Scientist: We start with a minibinder against a phytanoyl-CoA dioxygenase family protein from Actinomycetes.

Target: MRLTDEEITSYRERGYLLRSAVLSEEEIRLLRTAVPDLITHNTQATLTNKGNGEVRLVFGPHQASEAYANVMRLPRVLEPARQLLGGDVYAHQTKVTLNTRAGGEGWVWHQDYAFWRSRDRVPGPDILSAAVFLDDVTHVNGPLFIVPGSHRGGLLETQDGVLDRERISEVCEVNGIDVPTGPAGSVLYFHGSAIHGSPGNISPFDRRILYITYNAVTNAPEPFADMPPDYVAATDHSALNTVDDSALLAATA

Starting design: MVEELRKIADDYGQELLKYLLNRFLKNPTSKSLQEYFFEIYFHLDDKELFKKIKKLAKEIAKEAAKK

Modelled complex:
């Protein structure tokens, strides 16, 4: 279902938009069940927690799983990204993050576009992520914290890799902190320059999220020497076309 | 110093971390150092290893600046 003008306006003002019930329980179960295989087939593309050795991130699920390749092309997921970016889009990057129950570590405050501009040479900040909730996301299991409107303020400076603590405090005080929550199957769209992070997860409930980073075809970087791995920064900038709306479940028939 | 950083990246076994190191080493300026730190701070969940990487990379950038 396409976004309304009100939804588009809200995204532009706040830097994010949450849609509930985009994927069915059955579709989410399919995606969730595939996560262990993504990890075992992509060990070079994973990050782990030091404390318990568990995987906290796996890059490139769309290259390793037909289901994950299909989900990023579902009309329900892809069409909103096209509307928000104003045209054809390609998948710049996909990843699954795991904020594991009973001790998973969160992610510090950051802006994704800082990585995509510096590492991947994405020319403009109008690039976004669709975060597909593979588990229920609640206030207790490591939800995303987003600073509404912060996408308009440009990239914050770092000192030895850390965002300026005082500057973060100032922006949070002025803009507030939103905590988008929702059941599995919700999709959170957020702007590449939105300041966000997540706390650690001491609850008994896992929190897994698939991020699909869509970029406008017109915002694709020029080729350069020493490109990052393809699963980090896609070299195929061809416009995505939709698959059939039943594609996830049809593959299991 | 370079050799020790390469071993750290190799032992960790993550392709992105190897890529980031190679990119920094090709042009080890104060700017590229800060970009490298931003990436590894965010991605590396190992505070002690990060301290070691920072120390080695800062020395490499300092030596390069003398040229």
């Amino acid at each position: 279902m396409r976004l309304t003008d009100e939804e588009i306006t809200s995204y532009r003002e706040r830097g994010y938009l949450l849609r509930s019930a985009v994927l069915s329980e059955e579709e989410i179960r399919l995606l969730r069940t595939a996560v262990p295989d993504l990890i075992t087939h992509n060990t070079q593309a994973t990050l782990t927690n030091k404390g318990n050795g568990e995987v906290r991130l796996v890059f490139g699920p769309h290259q390793a799983s037909e289901a994950y390749a299909n989900v990023m092309r579902l009309p329900r997921v892809l069409e909103p990204a096209r509307q928000l970016l104003g045209g054809d889009v390609y998948a710049h990057q996909t990843k699954v993050t795991l904020n594991t129950r009973a001790g998973g570590e969160g992610w510090v405050w950051h802006q994704d576009y800082a990585f995509w501009r510096s590492r991947d040479r994405v020319p403009g900040p109008d690039i976004l992520s669709a975060a597909v909730f593979l588990d229920d996301v609640t206030h207790v299991n490591g939800p995303l914290f987003i600073v509404p409107g912060s996408h308009r303020g440009g990239l914050l400076e770092t000192q030895d890799g850390v965002l300026d603590r005082e500057r973060i405090s100032e922006v949070c005080e002025v803009n507030g902190i939103d905590v988008p929550t929702g059941p599995a199957g919700s999709v959170l769209y957020f702007h590449g320059s939105a300041i966000h992070g997540s706390p650690g997860n001491i609850s008994p409930f896992d929190r897994r999220i698939l991020y699909i980073t869509y970029n406008a075809v017109t915002n694709a970087p020029e080729p350069f020497a020493d490109m990052p791995p393809d699963y980090v920064a896609a070299t195929d900038h061809s416009a995505l076309n939709t698959v059939d709306d039943s594609a996830l479940l049809a593959a299991t028939a | 110093m370079v050799e020790e950083l390469r071993k750290i990246a190799d032992d960790y076994g993550q392709e992105l971390l190897k890529y980031l190191l190679n990119r920094f080493l090709k042009n080890p300026t104060s700017k590229s150092l800060q970009e490298y730190f931003f990436e590894i701070y965010f991605h590396l969940d190992d505070k002690e290893l990060f301290k070691k990487i920072k120390k080695l990379a800062k020395e490499i950038a300092k030596e390069a600046a003398k040229k």

How does it sit?

Colleague: Its second helix lies against target F59, R119 and the stretch from D226 to V232. Its third covers target W107, H110, F115 and the loop from T158 to V162. All structures and binding outcomes here are predictions from modeled complexes, not measurements.

Scientist: The first trial is Y19R/R23Y. Y19 rests on target R119 and D226 through P229, while R23 hydrogen-bonds to the backbone of target S118 and R119. What happens?

Colleague: The swap is predicted to impair binding severely, leaving no reliable pose. It may sacrifice both a ring against the prolines and a long hydrogen-bond donor.

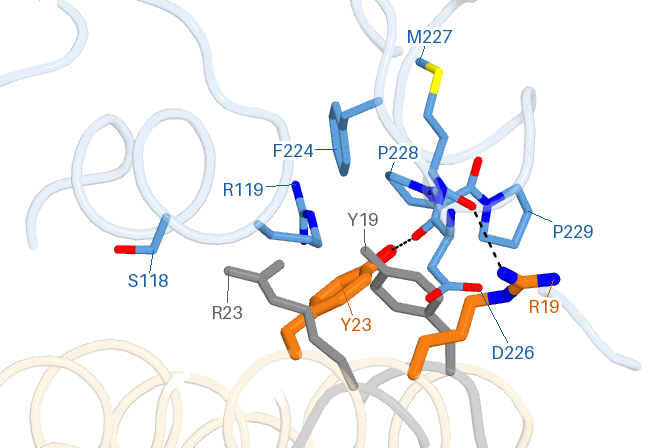
Y19R/R23Y near target S118, R119 and D226 through P229, with old side chains gray, new ones orange and target residues blue. These views use one predicted model apiece and draw its polar contacts as dashes; some don't hold up in repeat predictions, and the text doesn't count them.

Scientist: What about E35Q/Y41L? E35 grazes target S118, and Y41 lies against target V108, G161 and V162.

Colleague: Predicted binding is greatly impaired, with no convincing placement. Leucine probably covers that patch less well than tyrosine, though E35Q could contribute.

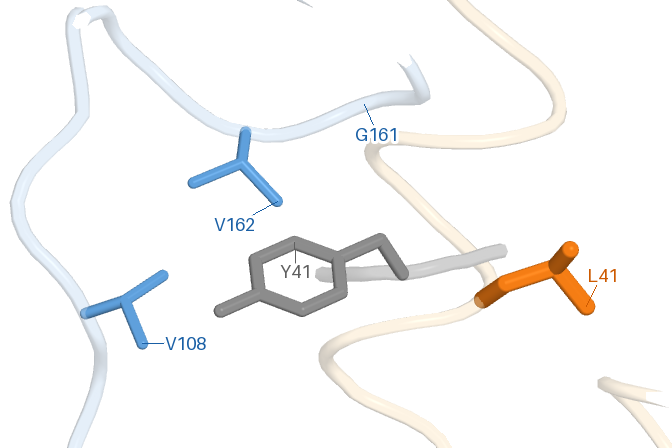
Y41L, laid onto the earlier pose, beside target V108, G161 and V162.

Scientist: And F38K/F42Y? F38 contacts target A114, F115, T158 and G161; F42 meets target W107, H110 and F115.

Colleague: Predicted binding is essentially unchanged, so the starting design stays. K38 still touches target F115 and G161, while Y42 keeps the ring's contacts and hydrogen-bonds to target H110. Both edits may be tolerated, or their effects may cancel.

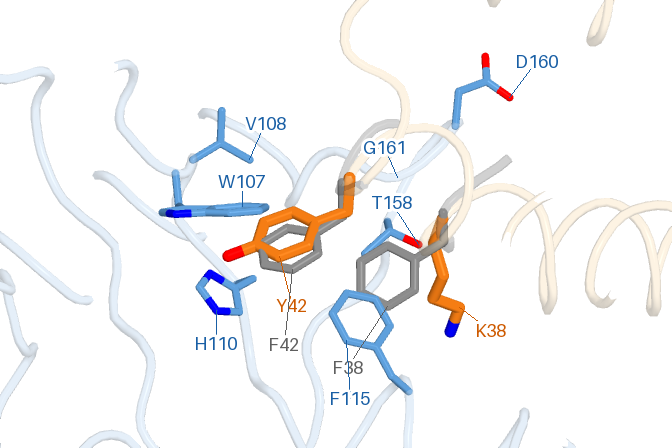
F38K/F42Y among target W107, H110, F115, T158 and G161.

Scientist: Take E15Q/Q34E. E15 touches target P229 and hydrogen-bonds to target Y231; Q34 hydrogen-bonds to target D160.

Colleague: This is predicted to improve binding and becomes the running best. Q15 keeps the same contacts. E34 accepts hydrogen bonds from target T158 and the backbone of D160 and G161. Backbone NH groups suit a carboxylate, which may outweigh repulsion from D160, although neither edit is tested alone.

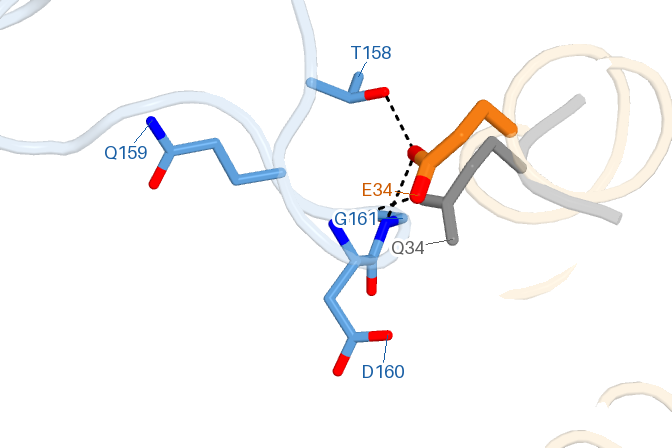
Q34E beside the target loop from T158 to G161.

Scientist: On that design, what does L16F/F38M do? L16 touches target F59 and V232. F38 now sits among target V108, H110, F115, T158, G161 and L163.

Colleague: The pair is predicted to improve binding, and both edits carry forward. F16 adds target R119 to its partners. M38 touches just target T158 and G161, while binder E34 gains a hydrogen bond to the target's Q159 backbone. Perhaps the ring fills space better at 16 and flexible methionine lets the neighboring loop settle.

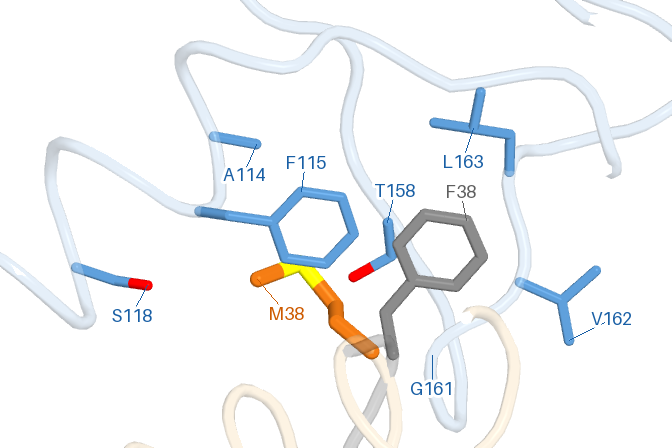
F38M near target A114, F115, T158 and G161.

Scientist: Consider D45E/F50E. D45 lies against target R56 and the like-charged E105. Binder F50 only brushes target D160.

Colleague: These edits are predicted to impair binding, so they are dropped. E45 forms a salt bridge with target R56 but remains near E105, and E50 has no lasting contact. Placing another acid near target D160 may be unfavorable.

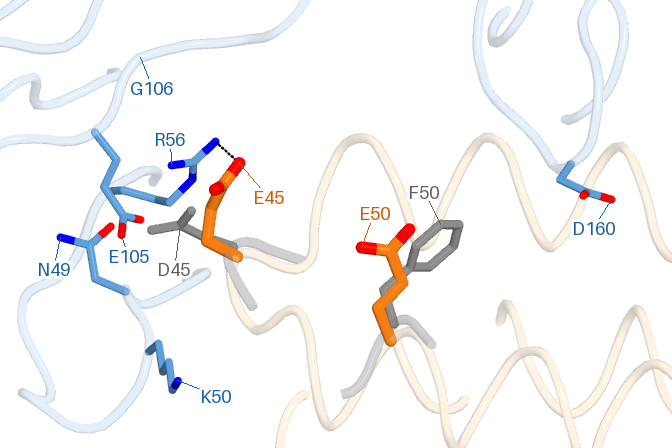
D45E/F50E with target R56, E105 and D160.

Scientist: How about E34Y/F37Y? E34 hydrogen-bonds along target T158 through G161, and F37 leans on target D160.

Colleague: A large impairment in binding is predicted, and no dependable pose emerges. Tyrosine at 34 probably cannot reproduce the carboxylate's hold on the backbone, but F37Y's share is unknown.

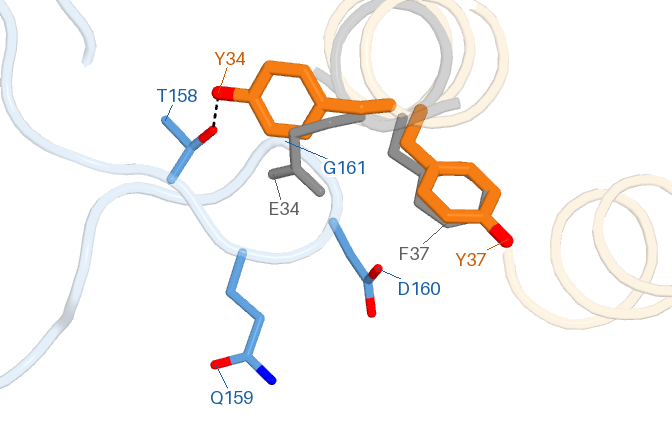
E34Y/F37Y by target T158, Q159, D160 and G161.

Scientist: What of Y12N/D46Q? Y12 makes no persistent target contact, and D46 rests against target K50.

Colleague: They are predicted to impair binding sharply. N12 skims target T48 and K50, and Q46 still touches that lysine. These contacts hardly explain such a loss. Removing a negative charge beside the lysine could matter, or Y12 may support the binder's own fold.

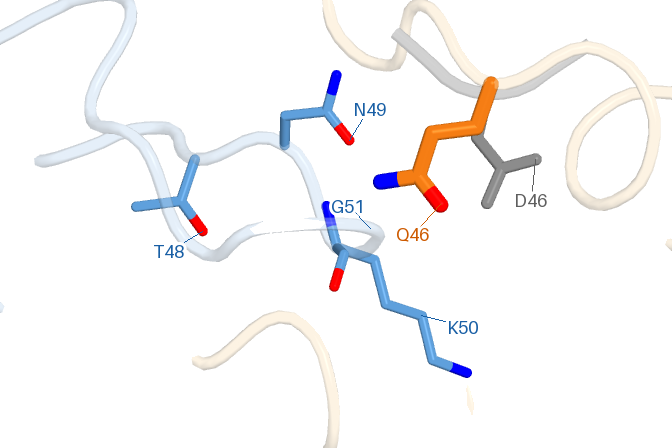
D46Q near target T48, N49 and K50.

Scientist: And E34L/F42Q? E34 holds the target loop around D160, while F42 nestles against target W107, H110 and F115.

Colleague: Predicted binding is badly impaired, and the pose becomes uncertain. Leucine's side chain cannot hydrogen-bond, and glutamine offers no ring to the aromatic cluster, so either edit could be responsible.

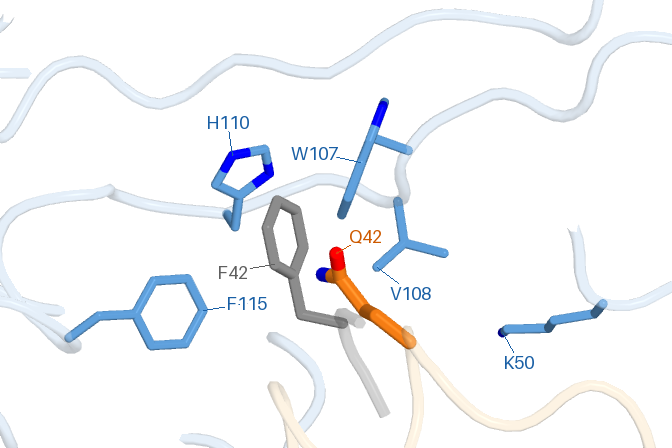
F42Q beside target W107, H110 and F115.

Scientist: Then there's M38L/D45E. M38 touches target T158 and G161; D45 touches target R56 and E105.

Colleague: That combination is predicted to impair binding. L38 shifts to target A114 and F115, and binder E34 loses its hydrogen bond to the target's Q159 backbone. E45 again pairs with target R56 while staying near E105. Both trials containing D45E fare worse, suggesting the longer acid fits poorly, though it never appears alone.

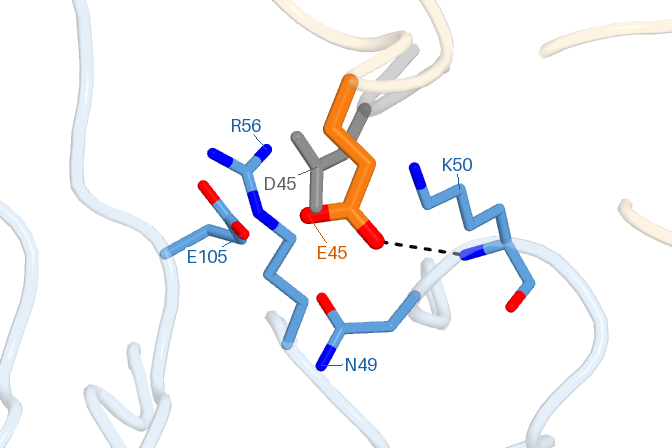
D45E among target N49, K50, R56 and E105.

Scientist: What follows from K26E/E35D? K26 forms a salt bridge with target D226, and E35 contacts target S118.

Colleague: The models predict strongly impaired binding. D35 still reaches target S118, but E26 loses steady contact. Reversing the charge opposite target D226 is the likelier cause.

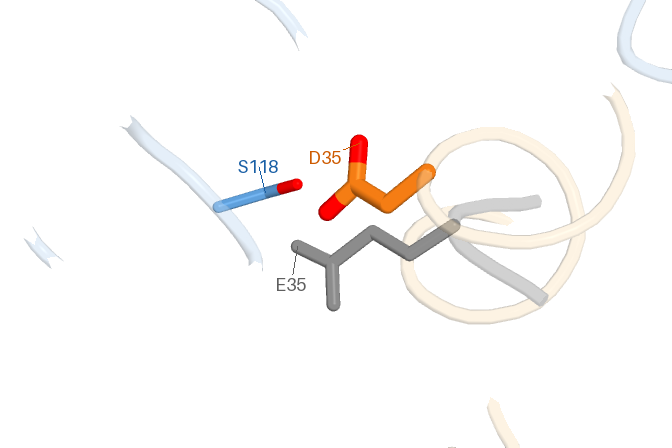
E35D next to target S118.

Scientist: How does Q15E/F37L fare? Q15 touches target Q44 and hydrogen-bonds to target Y231. F37 rests on target D160.

Colleague: It is predicted to improve binding and becomes the running best. The restored E15 only grazes target Q44 and Y231, L37 keeps contact with target D160, and binder F50 now reaches target V162. The smaller leucine may ease packing, but the contacts give no clear explanation. Since opposite edits at 15 both accompany gains, neither residue is clearly preferred there.

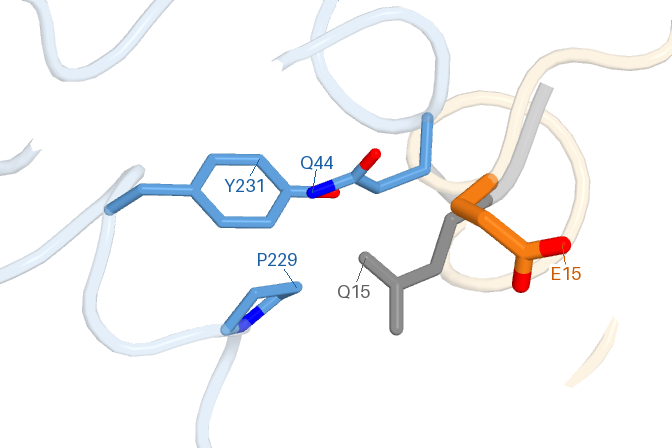
Q15E near target Q44, P229 and Y231.

Scientist: From there, consider F16M/K26I. F16 contacts target F59, R119 and V232, and K26 pairs with target D226.

Colleague: The predicted impairment in binding is large. M16 touches target P229 and V232 but loses F59 and R119. I26 touches target D226 without a salt bridge. Both replacements of K26 accompany large losses, suggesting its charge matters, though losing the ring at 16 may hurt too.

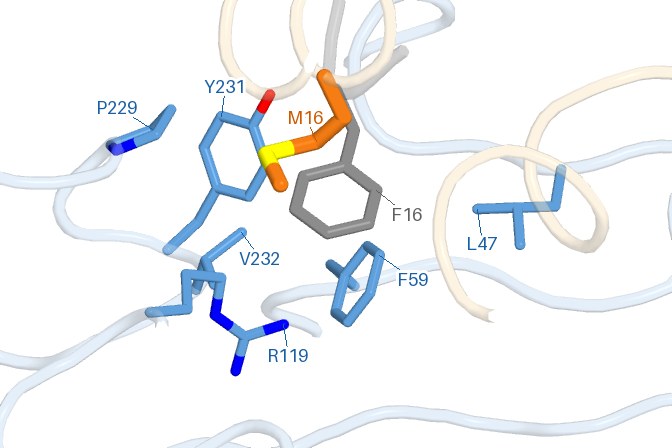
F16M among target F59, R119, P229 and V232.

Scientist: And E34Y/Y41T? E34 hydrogen-bonds along target T158 through G161, and Y41 covers target V108 and V162.

Colleague: This is predicted to impair binding heavily. Y34 hydrogen-bonds only to target T158. T41 reaches target G161 and the D160 backbone but leaves both valines. The new polar contacts apparently cannot replace the carboxylate's network and the ring's packing.

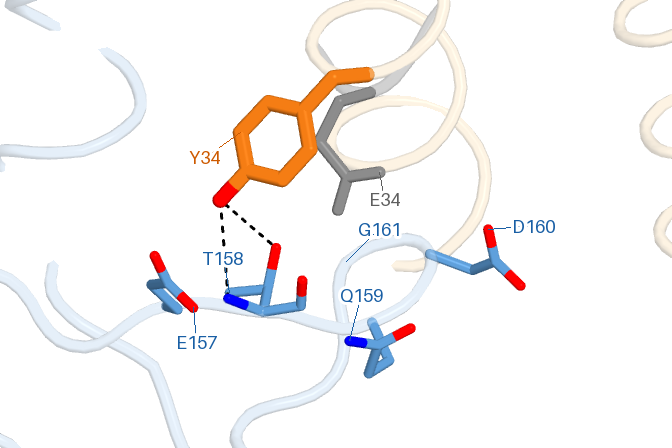
E34Y against the target loop from E157 to G161.

Scientist: What about E39Y/H43M? E39 touches target F115 and forms a salt bridge with target R119. H43 contacts target L47 and has a backbone-mediated hydrogen bond with target R56.

Colleague: Predicted binding is impaired. Y39 lies against target F115 and R119, and M43 against target L47 and F59, but the salt bridge and hydrogen bond disappear. The added packing probably doesn't repay those losses.

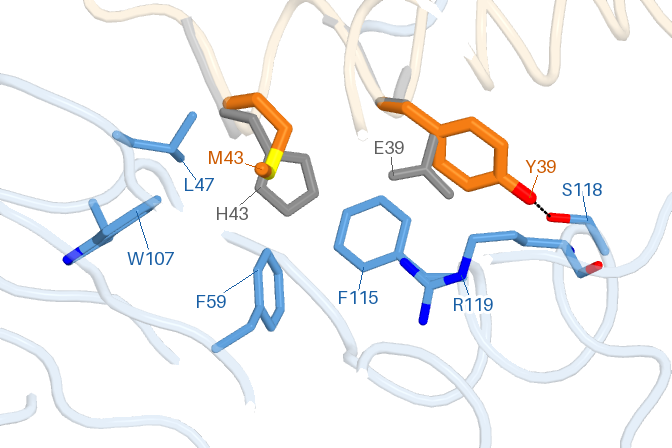
E39Y/H43M near target L47, F59, F115 and R119.

Scientist: Which design is best overall?

Colleague: The one carrying L16F/Q34E/F37L/F38M, with E15 restored. It is predicted to bind far better than the starting design, and its interface is modeled with confidence.

Final design: MVEELRKIADDYGQEFLKYLLNRFLKNPTSKSLEEYLMEIYFHLDDKELFKKIKKLAKEIAKEAAKK

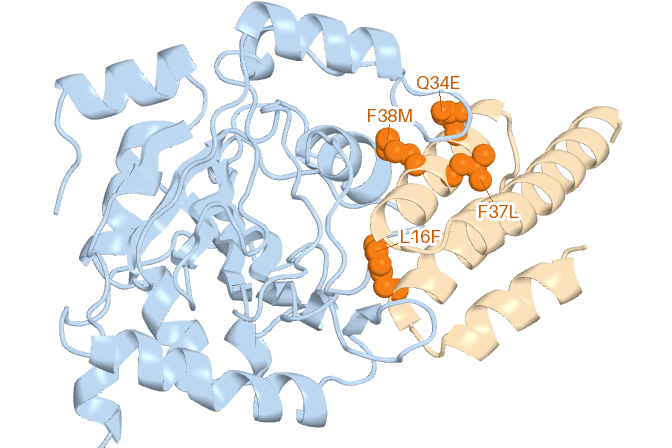
The final complex, with the target pale blue, the binder pale orange and side chains that differ from the start as orange spheres.

Scientist: So what does this target want from a binder?

Colleague: With the caution that edits come in pairs, the predictions favor aromatic rings on its hydrophobic patches: F16 by target F59 and V232, Y19 by target P228 and P229, Y41 on target V108 and V162, and phenylalanine or possibly tyrosine at 42 against target W107, H110 and F115.

They also favor well-placed polar groups: E34 along the backbone of the target's D160 loop, K26 opposite target D226, E39 opposite target R119, R23 at the backbone of target S118 and R119, and D46 beside target K50. Leucine at 37 and methionine at 38 suit the loop's edge.

The predictions argue against giving up those rings, putting tyrosine or leucine at 34, removing the positive charge at 26, lengthening D45, or trading salt bridges for packing alone.